How does a small protein grip a surface that mixes the backbone hydrogen-bonding groups of a β-strand with greasy and charged side chains? That is the problem posed by this site on a YkgJ family cysteine cluster protein from a Xanthomonadales bacterium. Every structure and binding effect here comes from computer prediction, not measurement.

Target: MTERSCGPCTACCEGWLMSRHIEMSPGQPCQHCTRQGCAIYDERPEDPCRTFVCGWLQADSPLPEQLRPDLSGVVVMLDRKWRGRRIIKATPAGWTIPPDTLEKLMALARERSLPLTYLENLQKDGRYIGYRQMGYGPPEFVQAVQRSIGPSDIRVI

Starting binder: MRDREYVYLDDDRVRATLREKGDEGILVIVIKEKKDGYVFVVQLPIDEREDAEERLERQLRILR

A model of the two together, with the target as the first chain:
């Protein structure tokens, strides 16, 4: 296992990971996002910037090199849980997850016996208008994904 | 509340359905894999039925 760094990847500040604390959205990168990374790196907000570590970058990551977000088109999160159970959450580093990448994620979910949830970013005339969420896994998890628009205590999905 | 379910495919590997939830204005694609019991789900706006059927076919190609 090797220690990883983001290298040339800037997917986290390109707007694909929306946050209530930073103005960015699909198609609208964070104002501090540059080709070399975050322009205010040492002054980043605690949430989400300092606390977020994508699944590819995390210690002992099981994700192969090809799943680095700038190469694969997806940001995978492996630190998310649903009712105490680990899940795979994936957000496109783009509008949609490339089909070949999605196939790899579904195989990983099966191999590790982990539920998977992921989304597509929706656009109209080049503007972000929302997302579509998909679920893949045991029936009880999938039912939770279908009901994820509920009280804030069900926010993981 | 008006729910309608259409079975798109039911073979030895998968059962794929398209469900209309008229009161909520959505369509729900559900594909259940018979071997492992895993389920795929996505919700779509109810006025996107033709797109929903095309997506269902693409998703079946990924899951098969």
């Amino acid at each position: 296992m090797t220690e990883r760094s983001c290298g040339p990847c800037t997917a986290c500040c390109e707007g694909w990971l929306m946050s209530r604390h930073i103005e960015m959205s699909p198609g609208q990168p964070c104002q501090h996002c540059t080709r070399q990374g975050c322009a205010i790196y040492d002054e980043r907000p605690e949430d989400p910037c300092r606390t977020f570590v994508c699944g590819w970058l995390q210690a002992d990551s099981p994700l192969p090199e090809q799943l680095r977000p700038d190469l694969s088109g997806v940001v995978v999160m492996l630190d998310r849980k649903w009712r105490g159970r680990r899940i795979i959450k994936a957000t496109p580093a783009g509008w949609t997850i490339p089909p070949d990448t999605l196939e790899k994620l579904m195989a990983l979910a099966r191999e590790r016996s982990l539920p998977l949830t992921y989304l597509e970013n929706l656009q109209k005339d080049g503007r972000y208008i929302g997302y579509r969420q998909m679920g893949y896994g045991p029936p009880e998890f999938v039912q939770a994904v279908q009901r994820s628009i509920g009280p804030s205590d069900i926010r993981v999905i | 509340m008006r729910d309608r379910e259409y079975v798109y495919l039911d073979d030895d590997r998968v059962r794929a359905t398209l469900r209309e939830k008229g009161d909520e204005g959505i369509l729900v694609i559900v594909i259940k894999e018979k071997k492992d019991g895993y389920v795929f789900v996505v919700q779509l706006p109810i006025d996107e039925r033709e797109d929903a059927e095309e997506r269902l076919e693409r998703q079946l190609r990924i899951l098969r």

The binder has 64 residues, so all higher numbers belong to the target. Each mutant is compared with the baseline, the best design so far.

## Loop, strand and helix

Is Lys35Ala + Val42Met + Gln59Arg an improvement? Lys35 has no steady contact, Val42 rests on Arg132 and Met134, and Gln59 grazes Leu102, Met106 and Tyr118.

No, it is a predicted step backward, with no reliable pose. Arg59 may sit poorly beside that greasy patch, but the swaps cannot be separated.

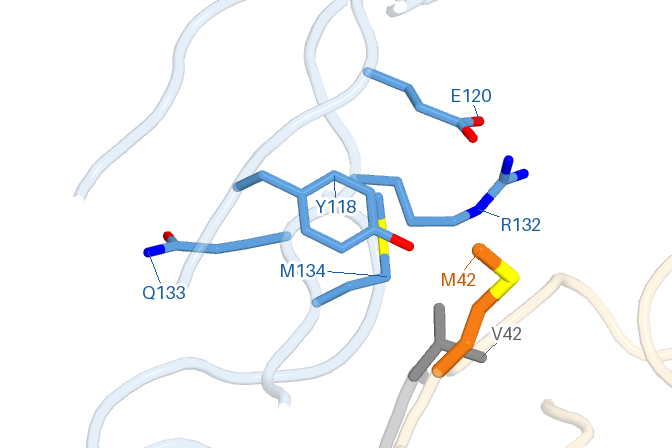
Val42Met near Arg132 and Met134, with the old side chain gray, the new one orange and target residues blue. These views use one predicted model apiece and draw its polar contacts as dashes; only those that persist from model to model count as bonds in the text.

## The middle of the contact strand

If we make Val28Ala + Phe40Gln + Val41Glu, do we lose affinity? Val28 brushes Gln146, and Phe40 lies against Met106, Tyr118, Met134 and Tyr136. Val41 pairs backbones with Gly135 and touches Val142 and Gln146.

Yes, predicted affinity falls sharply, and the placement is uncertain. Polar groups at 40 and 41 would probably shed water without finding replacement partners.

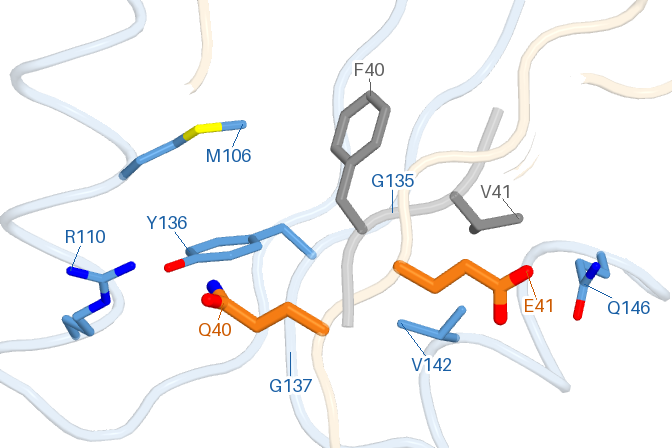
Val41Glu and Phe40Gln near Met106, Tyr136 and Val142, overlaid on the earlier pose.

## Around Tyr136

Would Glu33Arg + Tyr38His be worth keeping? Glu33 forms a salt bridge with Arg110 and a hydrogen bond with Tyr136. Tyr38 hydrogen-bonds to Leu114's backbone and covers Tyr136, Gly137 and Pro138.

No, predicted binding declines steeply, leaving no trustworthy pose. Arg33 would face another positive charge, and histidine may be too short to replace tyrosine.

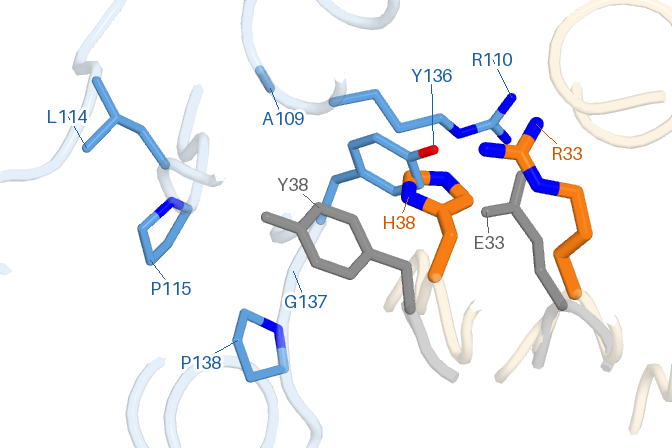
Tyr38His and Glu33Arg near Arg110, Leu114 and Tyr136, overlaid on the earlier pose.

## Moving a tyrosine

With Tyr38Thr + Val42Tyr, would the binder hold on more firmly? Tyr38 reaches Leu114's backbone, while Val42 meets Arg132 and Met134.

No, far less firmly in the prediction, which finds no convincing arrangement. Threonine probably cannot span that distance, and a ring at 42 may crowd its neighbors.

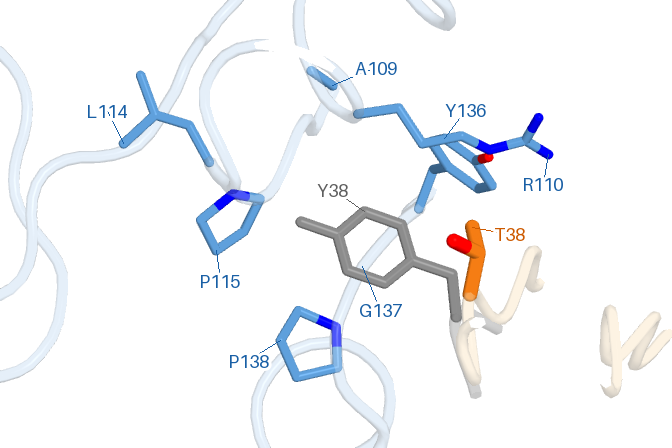
Tyr38Thr near Leu114, Tyr136 and Pro138, overlaid on the earlier pose.

## Positions 23 and 42

Should Asp23Gly + Val42Met be avoided? Asp23 sits in a loop with no lasting target contact, and Val42 leans on Arg132 and Met134.

No, it boosts predicted binding and becomes the baseline. Met42 keeps both partners, although Gln43 stops packing against Gln146. Flexible methionine may fit better, or Gly23 may ease the loop. Since the first mutant also had Met42, its setback likely involved the companion swaps.

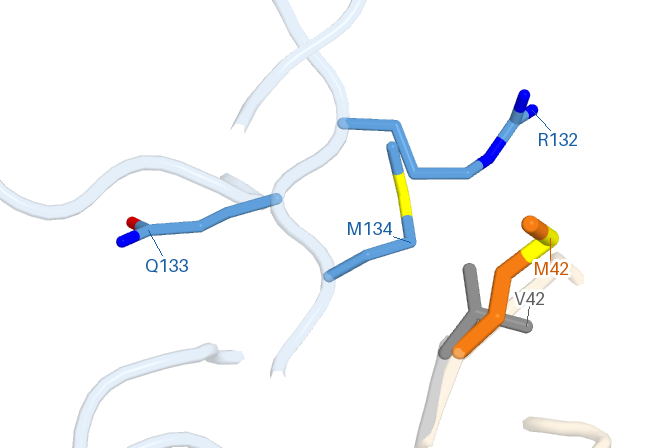
Val42Met beside Arg132 and Met134.

## A shorter acid and a larger side chain

Does Glu33Asp + Leu63Phe enhance affinity, reduce it or leave it alone? Glu33 engages Arg110 and Tyr136, while the helix residue Leu63 touches Met106 and Tyr136.

It greatly reduces predicted affinity. Asp33 only skims its partners, apparently one carbon too short to bond with them. Phe63 loses Met106 and Phe40 loses Tyr136, though Tyr38 picks up Ala109.

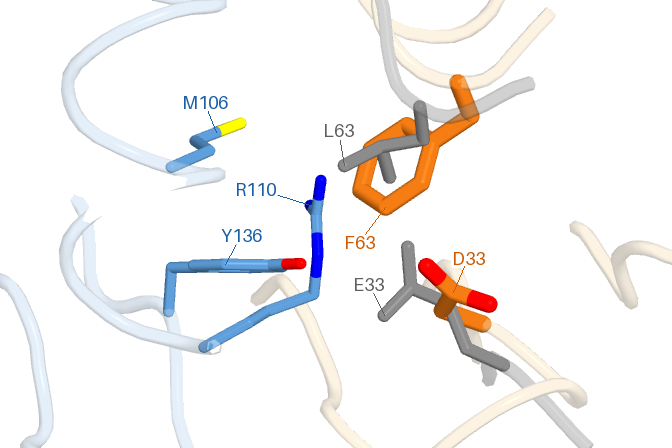
Leu63Phe and Glu33Asp near Met106, Arg110 and Tyr136.

## Trimming two side chains

Does Glu33Asp + Phe40Val improve on the baseline? Glu33 bridges to Arg110, and Phe40 fills the patch between Met106 and Met134.

No, it is a large predicted step backward, without a dependable pose. Valine probably leaves a hollow, compounding aspartate's short reach.

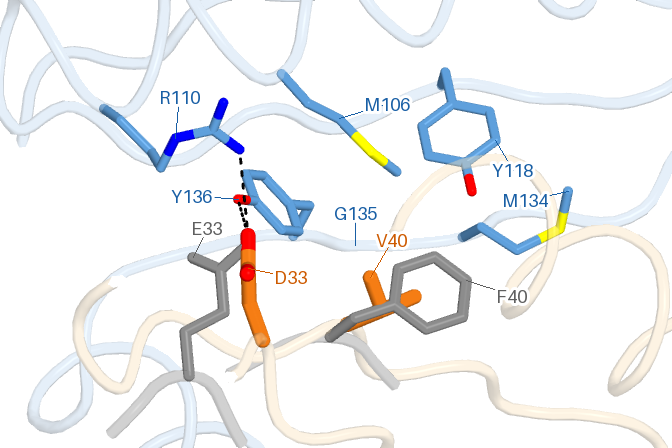
Phe40Val and Glu33Asp near Met106, Arg110 and Tyr136.

## Positions 48 and 59

Do we lose affinity with Glu48Lys + Gln59Tyr? Glu48 pairs with Arg132, and Gln59 lightly touches Leu102, Met106 and Tyr118.

Yes, predicted affinity drops heavily, and no clear pose emerges. Lys48 could repel Arg132, while tyrosine may be too bulky at 59.

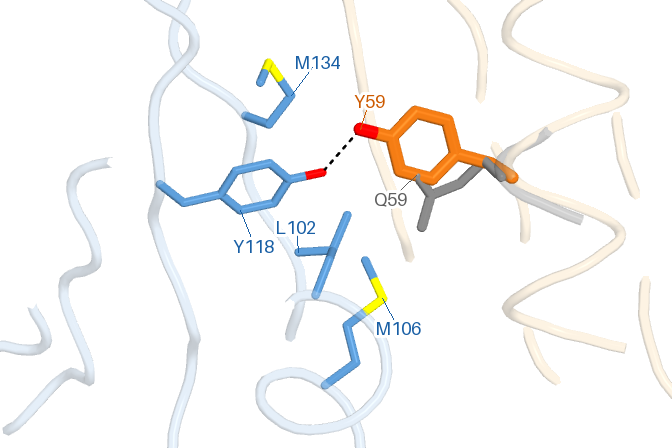
Gln59Tyr near Leu102, Met106 and Tyr118.

## Three aliphatic side chains

If Phe40Leu + Ala52Val + Gln59Ala were adopted, would it be worth keeping? Phe40 contacts the target's methionines and tyrosines, Gln59 skirts the same patch, and Ala52 has no regular partner.

No, modelled binding declines greatly, and the docking is unresolved. Leucine is greasy but may not replace a broad, flat ring, especially with 59 shortened too.

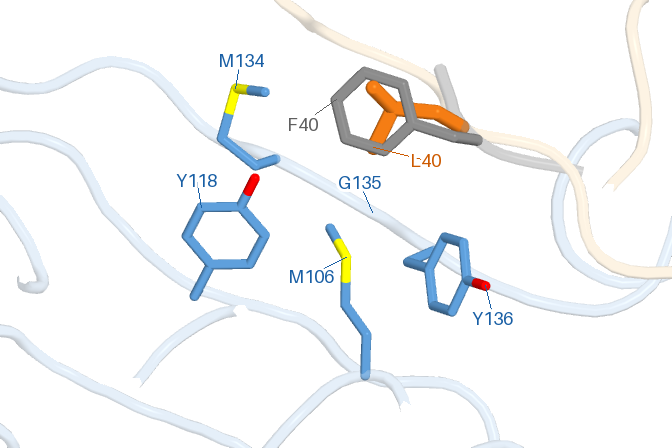
Phe40Leu near Met106, Tyr118, Met134 and Tyr136.

## Positions 41 and 59

Would Val41Ile + Gln59Met give a firmer hold? Val41 pairs with Gly135 and lies against Val142 and Gln146, while Gln59 grazes Leu102, Met106 and Tyr118.

Yes, the predicted hold is firmer, and both swaps enter the baseline. The contact partners stay the same, so they do not explain the gain. Isoleucine may add buried surface while retaining valine's preference for strands, and methionine may suit greasy surroundings better than an amide.

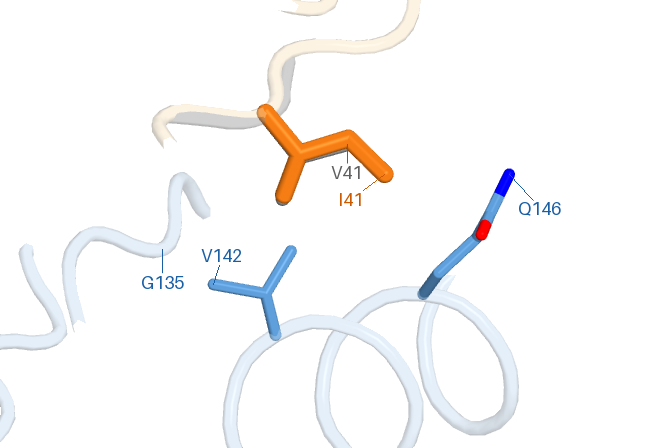
Val41Ile beside Gly135, Val142 and Gln146.

## The start of the contact strand

Should we avoid Tyr38Ile + Val39Arg? Tyr38 bonds to Leu114, while Val39 pairs backbones with Gly137 and nestles against Pro139 and Val142.

Yes, predicted binding drops severely, with no credible pose. Isoleucine cannot make the side-chain hydrogen bond, and arginine brings charge to a nonpolar spot.

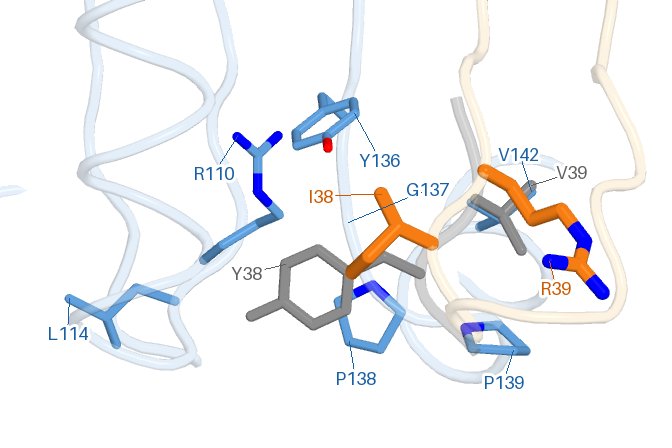
Tyr38Ile and Val39Arg near Leu114, Pro139 and Val142.

## Positions 21 and 38

Is Lys21Thr + Tyr38His affinity-enhancing, reducing or neutral? Lys21 just reaches Gln146, and Tyr38 stretches across Tyr136, Gly137 and Pro138 to Leu114.

It is predicted to be strongly affinity-reducing. Thr21 has no steady partner. His38 keeps Tyr136 and Gly137 but loses Pro138 and the Leu114 hydrogen bond, suggesting that tyrosine's length and hydroxyl matter.

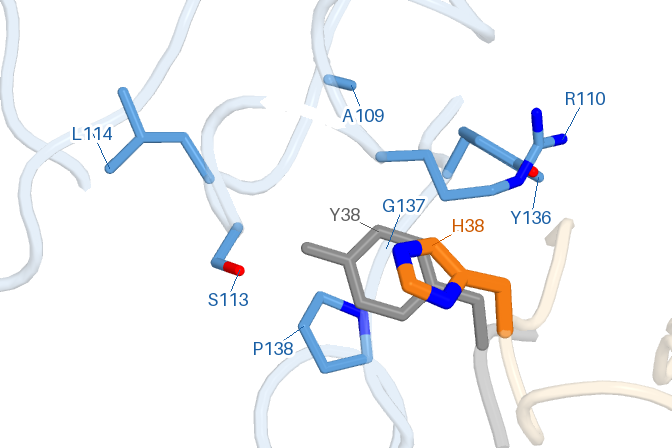
Tyr38His near Leu114, Tyr136, Gly137 and Pro138.

## Proline in the strand

Is Asp36Gln + Phe40Pro + Gln43Glu an improvement? Asp36 makes no steady contact, Phe40 covers the greasy patch, and Gln43 now has a backbone hydrogen bond with Arg132 and touches Ile149.

No, it is a major predicted setback with no settled pose. Proline removes the aromatic ring and probably distorts the strand that pairs with the target.

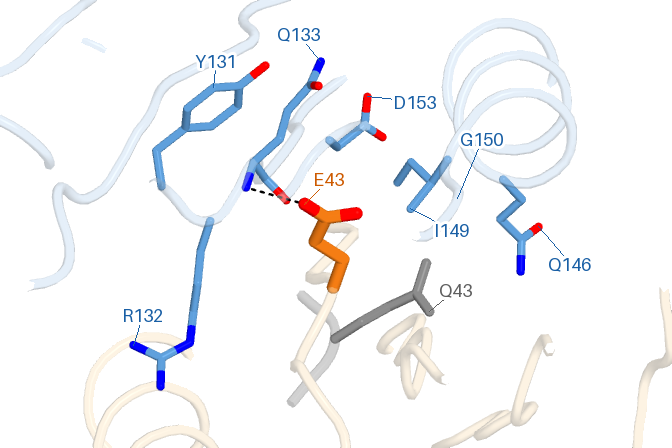
Gln43Glu near Arg132, Gln146 and Ile149.

## Proline in the helix

Does Val28Leu + Arg55Pro cost affinity? Val28 brushes Gln146, while Arg55 forms a salt bridge with Glu120 despite lying near the like-charged Arg132.

Yes, predicted affinity falls a long way, and the binder shifts. Leu28 meets Ile149 and Arg58 takes over Glu120, but Phe40 leaves Met106, Ile26 leaves Pro151 and Gln43 loses its bond to Arg132. Proline cannot make the salt bridge and likely disturbs the helix.

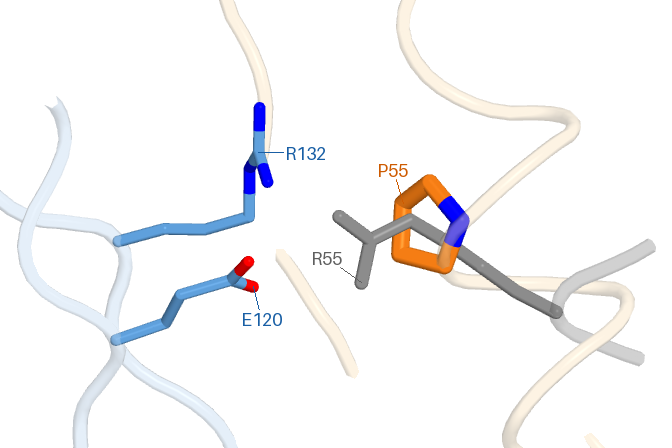
Arg55Pro near Glu120 and Arg132.

## Two lysines

Is Ile26Val + Asp36Lys + Phe40Lys worth adopting? Ile26 rests on Pro151, Asp36 has no stable partner, and Phe40 sits among methionines and tyrosines.

No, computed binding declines sharply, and the binder cannot be placed reliably. Burying Lys40's charge in that patch is a plausible cause.

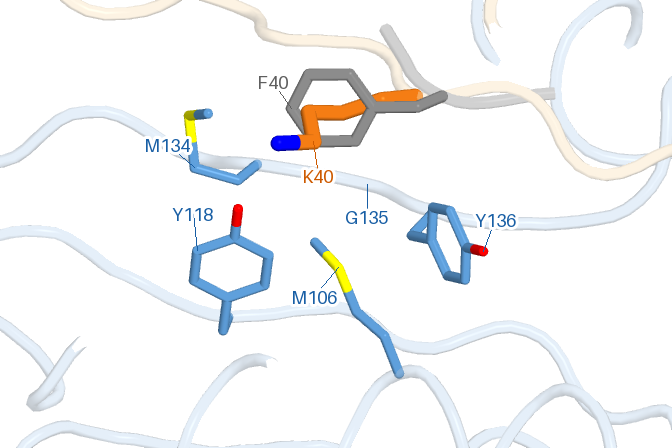
Phe40Lys near Met106, Tyr118, Met134 and Tyr136.

## Both ends of the strand

Would the binder grip more firmly with Tyr38Met + Gln43Asn + Leu44His? Tyr38 bonds to Leu114, Gln43 contacts Arg132 and Ile149, and Leu44 leans on Arg132.

No, the predicted grip is weaker. Met38 packs widely, including against Ala109 and Arg110, but lacks the Leu114 bond. Asn43 trades its partners for Ile154, His44 scarcely reaches Arg132, and Ile26 loses Pro151. Packing alone seems not to repay these losses.

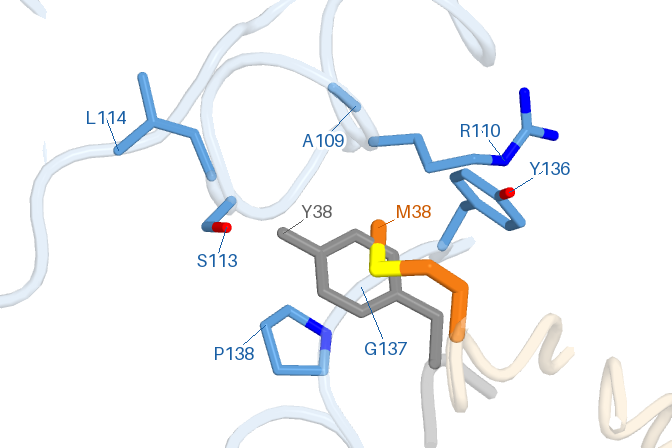
Tyr38Met near Ala109, Arg110, Leu114 and Tyr136.

## The helix tip

Should Glu24Gln + Leu63Phe be avoided? Glu24 only grazes Pro151, whereas Leu63 fits against Met106 and Tyr136.

Yes, predicted binding drops steeply, with no well-defined pose. Both mutants carrying Phe63 fare poorly, suggesting that its ring is too bulky, though neither tests it alone.

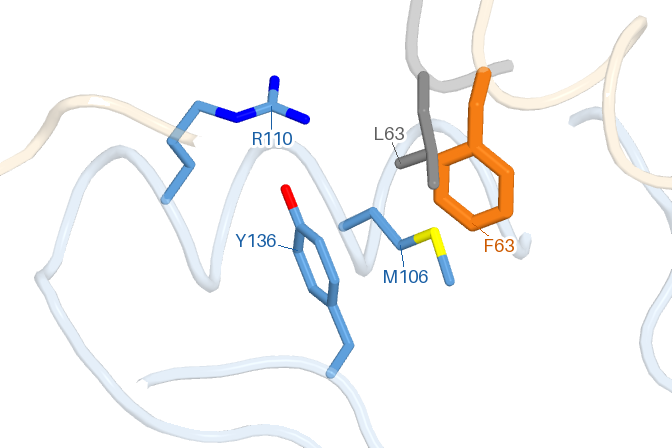
Leu63Phe near Met106 and Tyr136, overlaid on the earlier pose.

## Away from the interface

How would you categorise Arg2Pro + Gly22Pro + Asp51Glu: enhancing, reducing or neutral? Arg2 and Gly22 lie in loops and Asp51 in the helix, all without steady target contacts.

It is affinity-enhancing in the prediction and becomes the baseline. The new residues make no steady contacts either, so any explanation is indirect. Prolines may stiffen the loops, and glutamate generally suits helices better than aspartate.

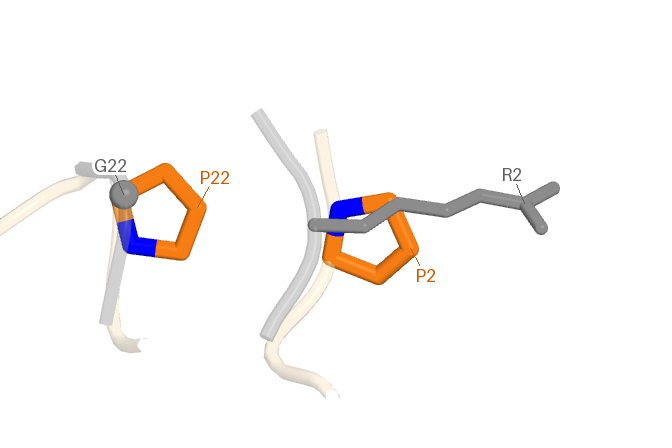
Arg2Pro and Gly22Pro, with no target residue close enough to draw.

## What the target asks for

The best design carries Arg2Pro + Gly22Pro + Asp23Gly + Val41Ile + Val42Met + Asp51Glu + Gln59Met. Its interface is confidently modelled, and its predicted binding is far better than the starting binder's.

Final binder: MPDREYVYLDDDRVRATLREKPGEGILVIVIKEKKDGYVFIMQLPIDEREEAEERLERMLRILR

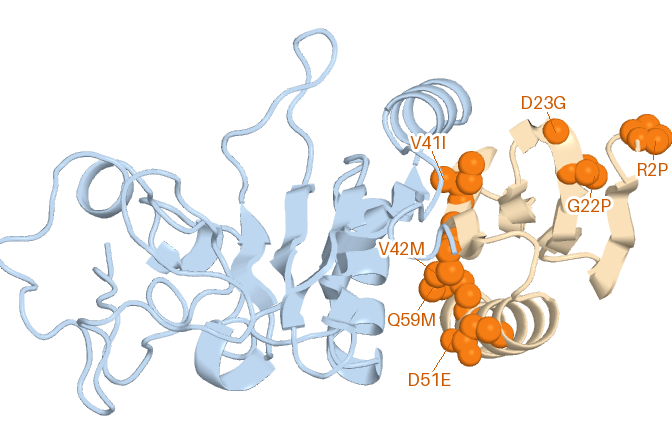
The final complex, with the target pale blue, the binder pale orange and the changed side chains as orange spheres.

The predictions favor a binder strand that pairs with the target's Gly135 and Gly137 through nonpolar residues, Ile41 and Val39. Along it, Tyr38 supplies a long ring and a hydrogen bond to Leu114, Phe40 fills the patch of Met106, Tyr118, Met134 and Tyr136, and flexible Met42 lies against Arg132 and Met134. From the helix, the aliphatic Met59, Ile62 and Leu63 cover Leu102, Glu103 and Met106. Two long charged side chains flank this core, with Glu33 reaching Arg110 and Arg55 reaching Glu120.

Because swaps always come in groups, individual roles remain inferences. Still, the predictions argue against replacing Tyr38 or Phe40, putting charge at 39 to 41, shortening Glu33, and placing positive charge at 33 or 48. They also disfavor aromatic bulk at 59 or 63, and proline within the contact strand or helix.